A tryptophan on one helix of Synechococcus sp. acylphosphatase marks the site for this nanobody. With a methionine from a second helix and a proline from a loop, it forms a nonpolar patch bordered by histidines and arginines. All structures and outcomes here are computed by a structure prediction model, and none has been tested experimentally.

Target sequence: MSDRVRVHVWIRGRVQGVGFRAHTEAMALHAGVQGWVRNLRDGRVEAVFEGSPAAVEAMLRWCQQGSPGSVVEAIEQRSEPPEGLPTFEIRPTV

Starting nanobody: EVQLVESGGGLVQAGGSLRLSCAASGSISSIIVTGWYRQAPGKQRVVVASIFSNGRTIYSNSVKGRFTISRDNAKNTVYLQMNSLKPEDTAVYYCWLYDTSLEMYWGQGTQVTVSS

Predicted starting complex, target first:
């Protein structure tokens, strides 16, 4: 799609062990966003959101709140060329 | 515009059971995910259980096998059945939801106290 964007995020805070990945998946599926989310061994959550600019913006706004038990302290973002991802998935921890 | 009202909390002996209810009212869009978190004095909030619009459930390890989350879509109500309660389950339990606006709503909480 010509209007497709991709944003890569790294999320710091109390974001692991708090349902963050599962909630990210649910919100992405509702918003029509493709990509993935995973834990990093350094304690961060890493995600990619790919889709329309409006849908990706909605996901980024949601990430500021995070899951109900989380405390989001900082988010680093980077725009990247879209990859054409077909779904949204939870990936293994690295 | 959305109100969540918890009920069913109270004092119970260890090994006992309680059933929490959370009724949602107001201008509710379709619910994406709803659930419960708890907070004990001086402790961080912990998500206890979540139930998603497709019926999937997720539990924290500390309650898995003892607690069951369920929902009644006709009544816009979510339940938490808490069995085999332990003193460490003592906390204020809050229900929460995200609807299709991607806004979070939460209730005022209900106290659960488990005595040994």
């Amino acid at each position: 799609m010509s209007d497709r964007v991709r944003v890569h995020v790294w999320i710091r805070g109390r974001v692991q062990g708090v349902g963050f990945r599962a909630h990210t998946e649910a919100m992405a599926l509702h918003a029509g966003v493709q990509g993935w989310v995973r834990n990093l061994r350094d304690g961060r959550v890493e995600a990619v959101f790919e889709g329309s600019p409006a849908a990706v913006e909605a996901m980024l706004r949601w990430c500021q709140q995070g899951s109900p038990g989380s405390v989001v302290e900082a988010i680093e973002q980077r725009s990247e060329p879209p990859e054409g991802l077909p779904t949204f998935e939870i990936r293994p921890t690295v | 515009e959305v109100q969540l009202v918890e009920s069913g909390g109270g004092l119970v002996q260890a090994g006992g059971s309680l059933r929490l209810s959370c009724a949602a009212s107001g201008s509710i869009s379709s619910i994406i995910v709803t659930g419960w978190y708890r907070q004990a004095p001086g402790k961080q909030r912990v998500v206890v259980a979540s139930i998603f619009s497709n019926g999937r459930t997720i539990y924290s390890n500390s309650v898995k096998g003892r607690f069951t989350i369920s929902r009644d879509n006709a009544k816009n109500t979510v339940y938490l059945q808490m069995n085999s309660l332990k003193p460490e389950d003592t906390a204020v339990y809050y229900c929460w939801l995200y609807d299709t606006s991607l806004e979070m709503y939460w209730g005022q909480g209900t106290q659960v106290t488990v005595s040994s």

Numbering runs sequentially along each chain and follows no antibody scheme. At the start, the binder's CDR3 covers the patch (target M27, W62 and P68), while CDR1 and CDR2 lie against the helix bearing target A22, H23, A26 and H30. Binder framework residues Q44 and R45 hydrogen-bond to target R14. This design is the first running best.

## Round 1: Y98M

Y98M in CDR3 is predicted to destabilize the complex. Binder Y98 rests against target M27, W62 and P68 and hydrogen-bonds to the backbone of target G66. Methionine offers neither ring nor hydroxyl, but the variant cannot be placed reliably, so the cause is uncertain.

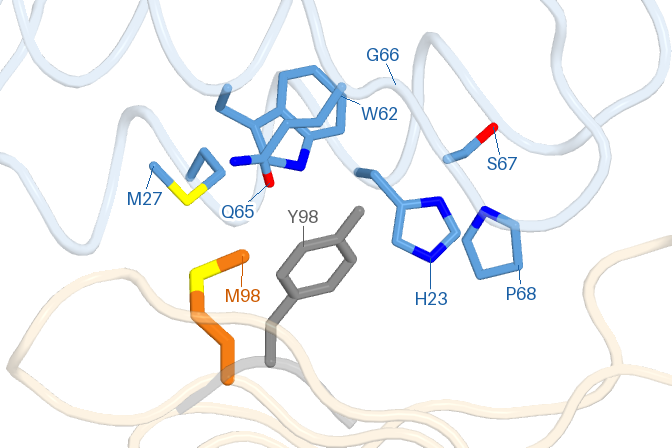
Y98M near target M27, W62, G66 and P68, with the old side chain gray, the new one orange and the target's residues blue. Dashes in these pictures mark polar contacts in a single prediction; some don't hold up in repeat predictions, and the text doesn't count them.

## Round 2: Y98L

Y98L is also a predicted loss. Leucine is nonpolar, like the patch the tyrosine covers, yet no dependable binding mode emerges. Its branched shape may fit poorly among target M27, W62 and P68.

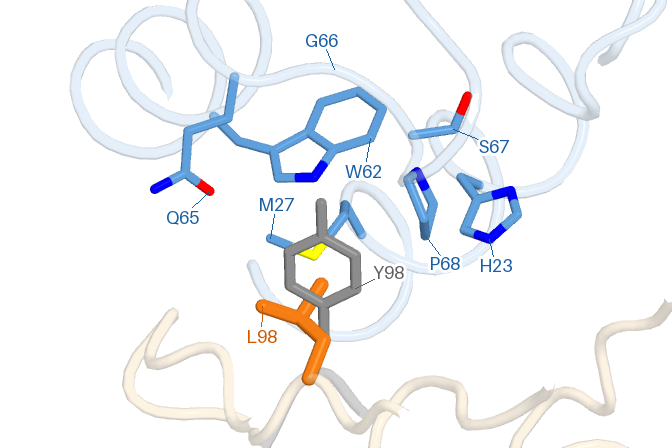
Y98L beside target M27, W62 and P68.

## Round 3: R56P/W96D

The predicted effect of R56P/W96D is strongly negative. In the running best, CDR2's R56 forms a salt bridge with target E25, and CDR3's W96 lies against target H23 and P68. The pair removes that bridge's positive charge and puts a carboxylate in a largely nonpolar spot. The new pose is uncertain, and this round cannot separate the two effects.

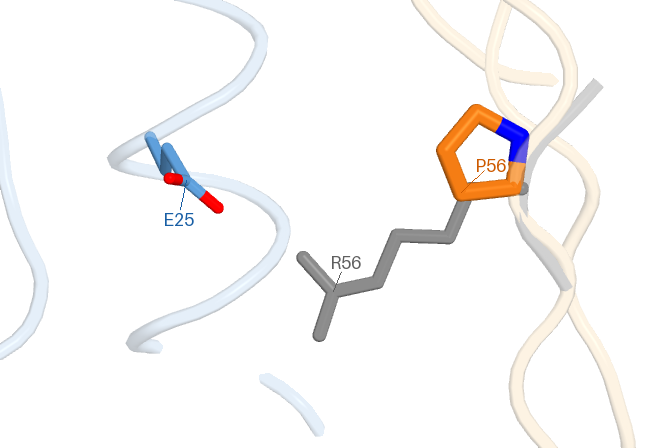
R56P and target E25, with the variant laid onto the earlier design's pose.

## Round 4: Y98G

Y98G is predicted to be tolerated, with no real change, and is not kept. Glycine gives up the tyrosine's contacts and only grazes target M27, while binder M104 gains contact with target W62. That may compensate, and it suggests that losing the ring does not by itself explain the methionine and leucine results.

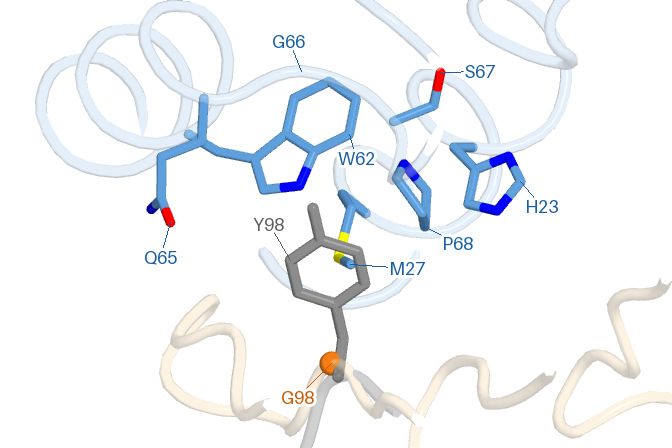
Y98G with target M27, W62 and P68.

## Round 5: S50L

S50L in CDR2 is predicted to be damaging. Binder S50 just brushes target H23, and with leucine the nanobody has no well-defined placement. There may be too little room beside the histidine for a larger side chain.

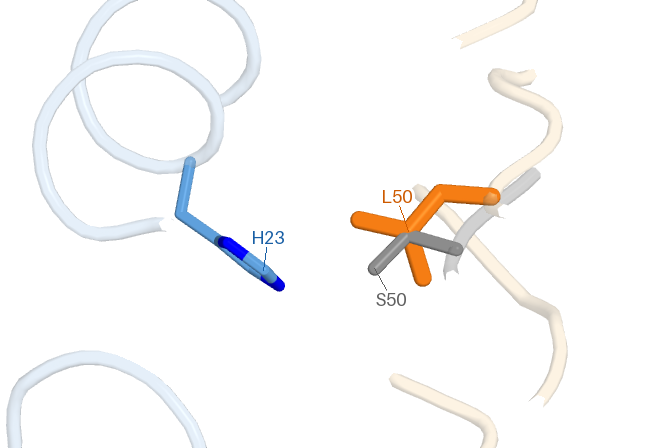
S50L next to target H23.

## Round 6: I32Q/T100Y

I32Q/T100Y brings a large predicted loss. CDR1's I32 sits against target A26, M27 and H30, and CDR3's T100 also meets H30. Glutamine could spoil a nonpolar contact, or tyrosine could crowd the histidine, but there is no trustworthy pose to distinguish these.

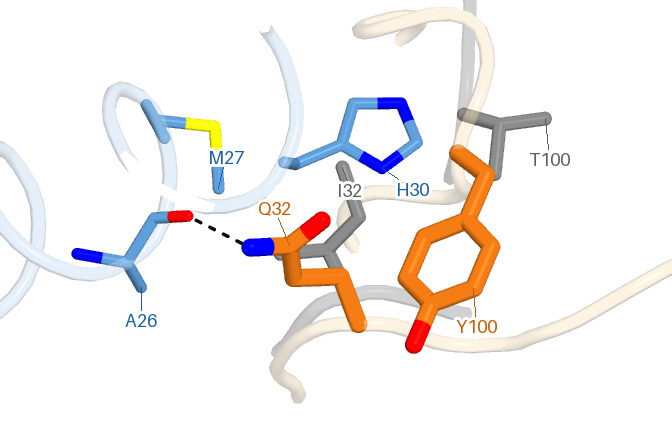
I32Q/T100Y near target A26, M27 and H30.

## Round 7: W96I/M104W

W96I/M104W is predicted to destabilize the complex. Both original CDR3 residues touch target P68, and W96 also reaches target H23. The pair in effect moves the bulky indole from one position to the other. The resulting placement is too uncertain to assign the loss to either mutation.

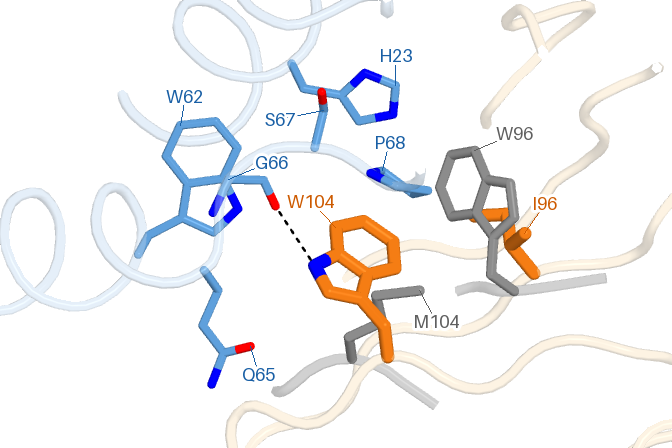
W96I/M104W around target H23, W62 and P68.

## Round 8: V33H

V33H in CDR1 is predicted to be severely damaging. The compact valine leans on target H23, and the variant has no reliable pose. A larger, polar ring plausibly fits badly against that histidine.

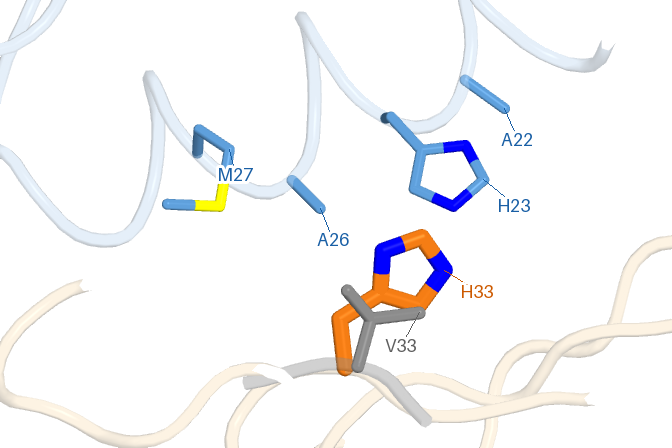
V33H alongside target A22, H23, A26 and M27.

## Round 9: L102E/M104P

For L102E/M104P, the predicted effect is sharply negative. Binder L102 and M104 make nonpolar contacts with target A58 and P68, respectively. A charge beside the alanine could be costly, as could a proline constraining CDR3, though the model gives no firm arrangement in which to check. The starting design remains the running best.

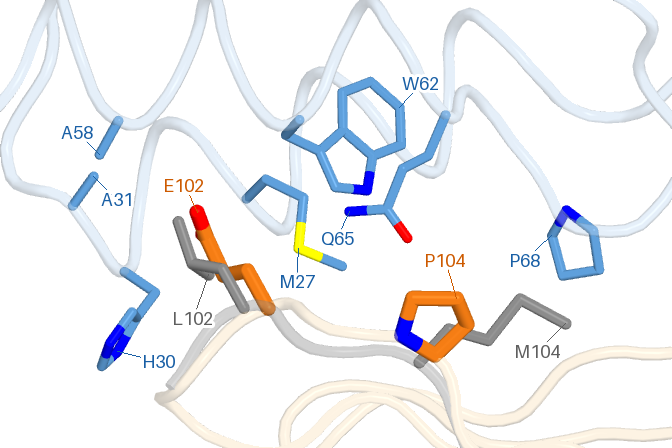
L102E/M104P near target A58, W62 and P68, with the variant laid onto the earlier design's pose.

## Round 10: W96N

W96N is a predicted gain and becomes the running best. Asparagine keeps the contact with target P68 and loses the one with target H23. In the binder's framework, Y37 takes over from V47 against P68. The smaller side chain may let the framework settle differently around the proline, although this exchange does not clearly explain the gain.

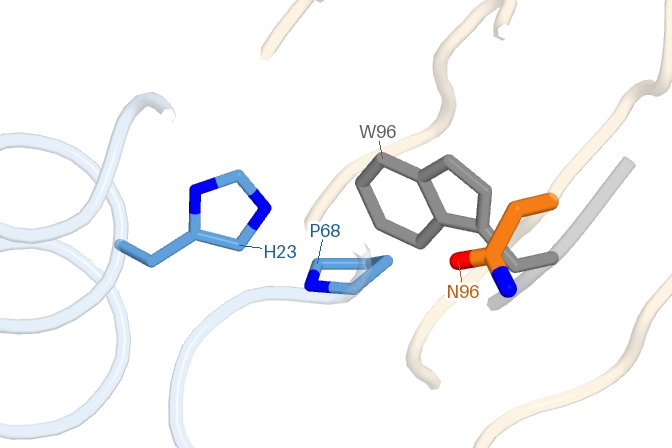
W96N with target H23 and P68.

## Round 11: R56P/N96W

R56P/N96W is predicted to stabilize the complex greatly, and both mutations carry forward. Binder position 56 has no persistent target contact before or after, and position 96 stays against target P68. The pose shifts, however. Binder S50 now hydrogen-bonds to target H23, R45 meets target G69 and V47 returns to P68. Binder I32, V33 and F52 lose contact with target A26, H23 and A22, respectively.

With W96 restored, the new running best differs from the start only by R56P. Proline thus accounts for the gain over the start, perhaps by shaping the CDR2 backbone, and W96D is the likely source of the loss in round 3.

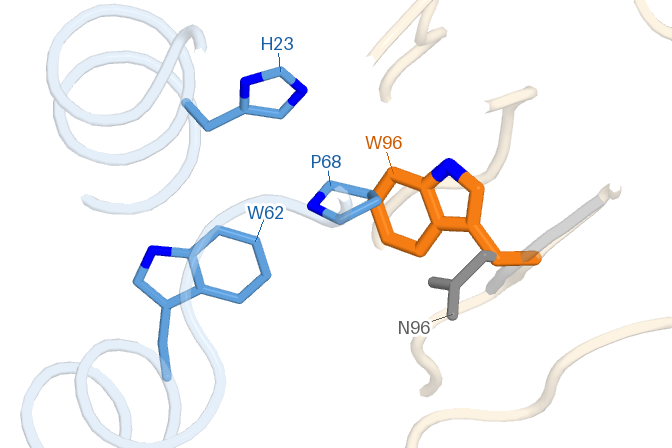
N96W near target H23, W62 and P68, with the old binder laid onto the new pose.

## Round 12: I58L/L102F

A large predicted loss follows from I58L/L102F. In CDR2, leucine keeps the isoleucine's contacts with target A22 and H23. In CDR3, phenylalanine retains target R61 and adds target A58. Elsewhere, binder R45 loses target G69 and binder N54 loses target H30, so extra local contact may come at the expense of the wider fit.

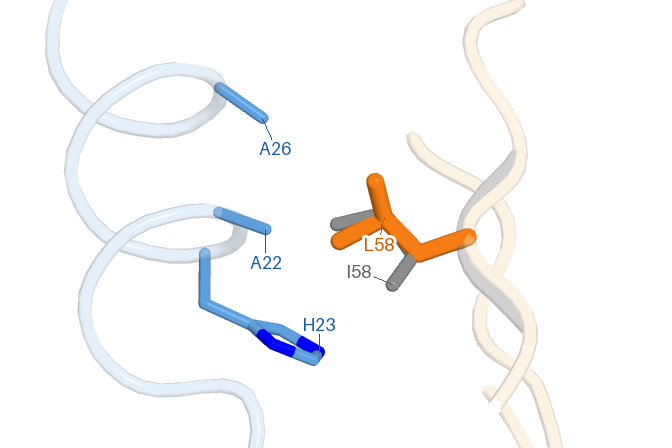
I58L beside target A22, H23 and A26.

## Round 13: S101R/M104L

S101R/M104L is predicted to be highly damaging. Binder S101 only skims target R61, and M104 lightly meets target W62, Q65 and G66. The new arginine might repel R61, or the branched leucine might fit poorly. With the variant's placement unresolved, both remain guesses.

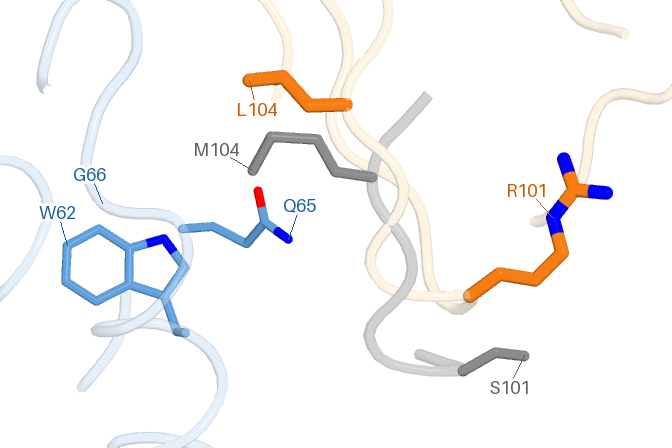
S101R/M104L with target W62, Q65 and G66.

## Round 14: S53T/Y98R

The predicted effect of S53T/Y98R is negative. The nanobody adopts a different pose, in which T53 has no lasting contact to replace the hydrogen bond from CDR2's S53 to target H30. Whereas binder Y98 covers target M27 and W62, R98 forms a salt bridge with target E25 and touches target I90. The charge may favor a partner away from the nonpolar patch, though neither mutation is tested alone.

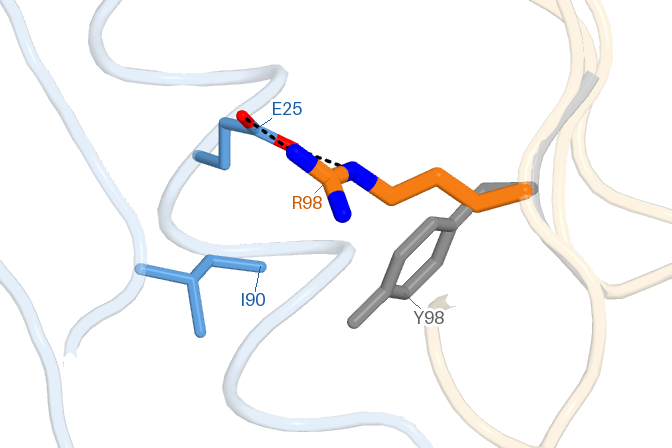
Y98R with target E25 and I90, the old binder laid onto the new pose.

## Round 15: Y98F/M104F

Y98F/M104F is predicted to be advantageous and becomes the running best. Binder F98 keeps target M27 and W62 and adds R61. F104 rests on target W62 and Q65, which methionine only grazed. Binder W96, L102 and W106 gain target W62, E57 and Q65, respectively, while binder R45 loses target G69.

Aromatic rings now gather around the target's tryptophan, a plausible reason for the gain. The tyrosine hydroxyl, which by this stage no longer bonds to target G66, may be expendable. The credit belongs to the pair.

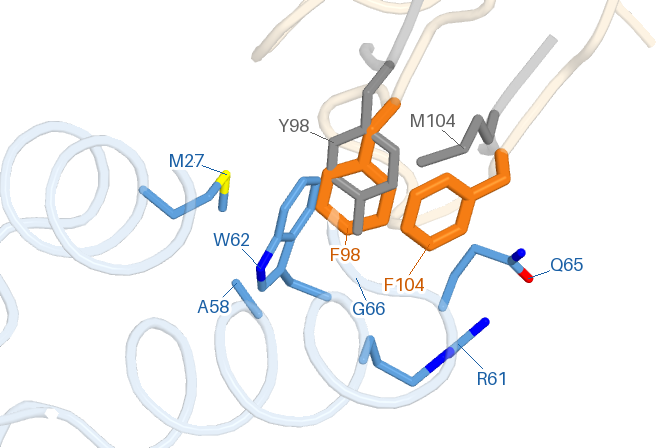
Y98F/M104F among target M27, R61, W62 and Q65.

## Round 16: I58L

On its own, I58L is predicted to be neutral and is not kept. Either isomer lies against target A22 and H23. This points to L102F as the likelier problem in round 12, although the surrounding design has changed since then.

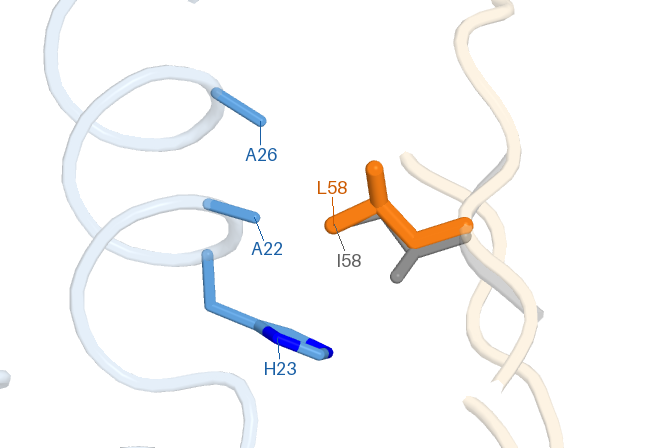
I58L near target A22, H23 and A26.

## Round 17: I32F/F98I

I32F/F98I is predicted to destabilize the complex severely. Binder I32 touches target M27 and H30, while F98 spans target M27, R61 and W62. Swapping them preserves the composition but leaves no convincing pose, which suggests that shape matters around M27 as well as hydrophobicity.

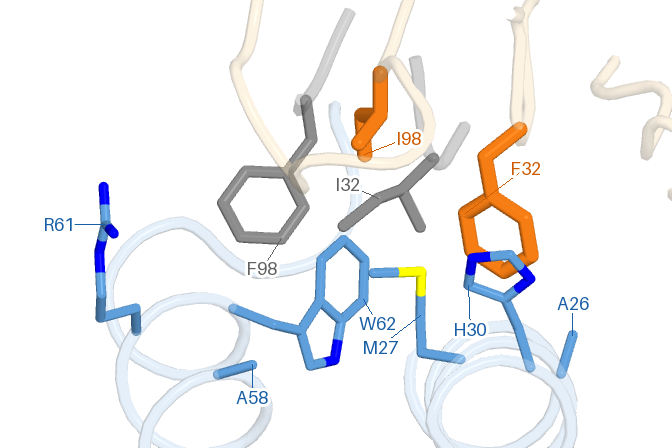
I32F/F98I around target M27, H30, R61 and W62.

## Round 18: I32R/I58N

I32R/I58N gives a heavy predicted loss. The binder's two isoleucines cover one target helix, I32 at M27 and H30, and I58 at A22 and H23. Charged and polar replacements probably suit that surface poorly, but the variant cannot be positioned with confidence and each mutation's share is unknown.

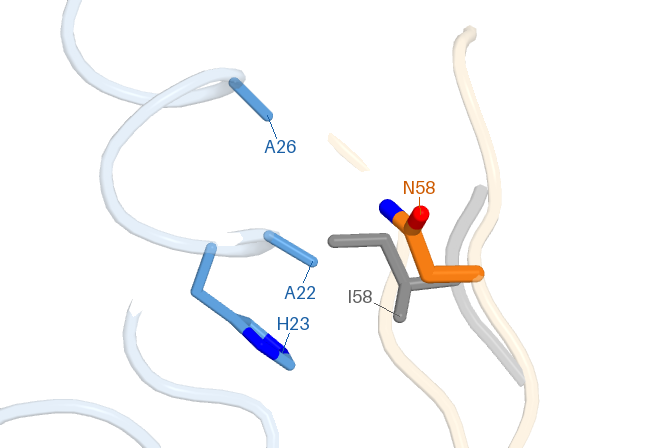
I58N by target A22, H23 and A26, with the variant laid onto the earlier design's pose.

## The overall best and what the target favors

The best design comes from round 15. It carries R56P/Y98F/M104F, a large predicted gain over the start, and its interface is modelled with confidence.

Final nanobody: EVQLVESGGGLVQAGGSLRLSCAASGSISSIIVTGWYRQAPGKQRVVVASIFSNGPTIYSNSVKGRFTISRDNAKNTVYLQMNSLKPEDTAVYYCWLFDTSLEFYWGQGTQVTVSS

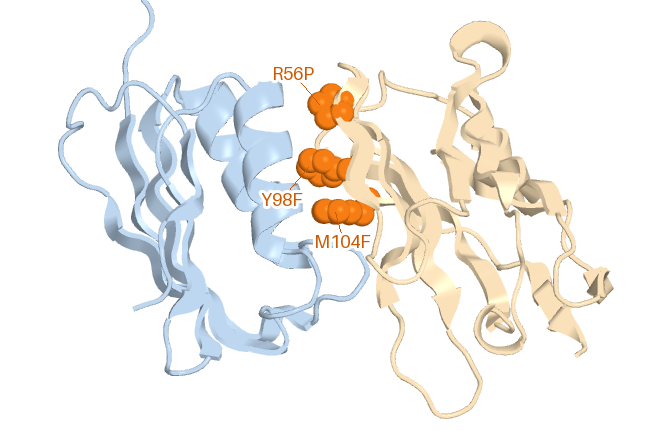
The whole final complex, with the target pale blue, the binder pale orange and the side chains changed by R56P/Y98F/M104F as orange spheres.

The predictions favor aromatic side chains around target W62: binder W96, F98 and F104, which also reach target P68, M27 and Q65, respectively. Beside them, binder L102 lies along target E57, A58 and R61. The framework contributes too, with Y37 and V47 on target P68, W106 on target Q65, and Q44 and R45 hydrogen-bonded to target R14.

Along the target helix from A22 to H30, the favored arrangement has aliphatic residues at binder positions 32 and 58, with either isoleucine or leucine at 58, and retains the ring of F52. Small polar S50 and S53 hydrogen-bond to target H23 and H30. Proline is favored at binder position 56 despite making no steady contact.

The predictions argue against leucine at binder position 50, histidine at 33, methionine or leucine at 98, and probably aspartate at 96 and phenylalanine at 102. Every variant that adds a charged side chain is also a predicted loss, although each carries a second mutation. Overall, they favor closely fitting nonpolar side chains over the tryptophan patch and small hydrogen-bonding ones beside the histidines.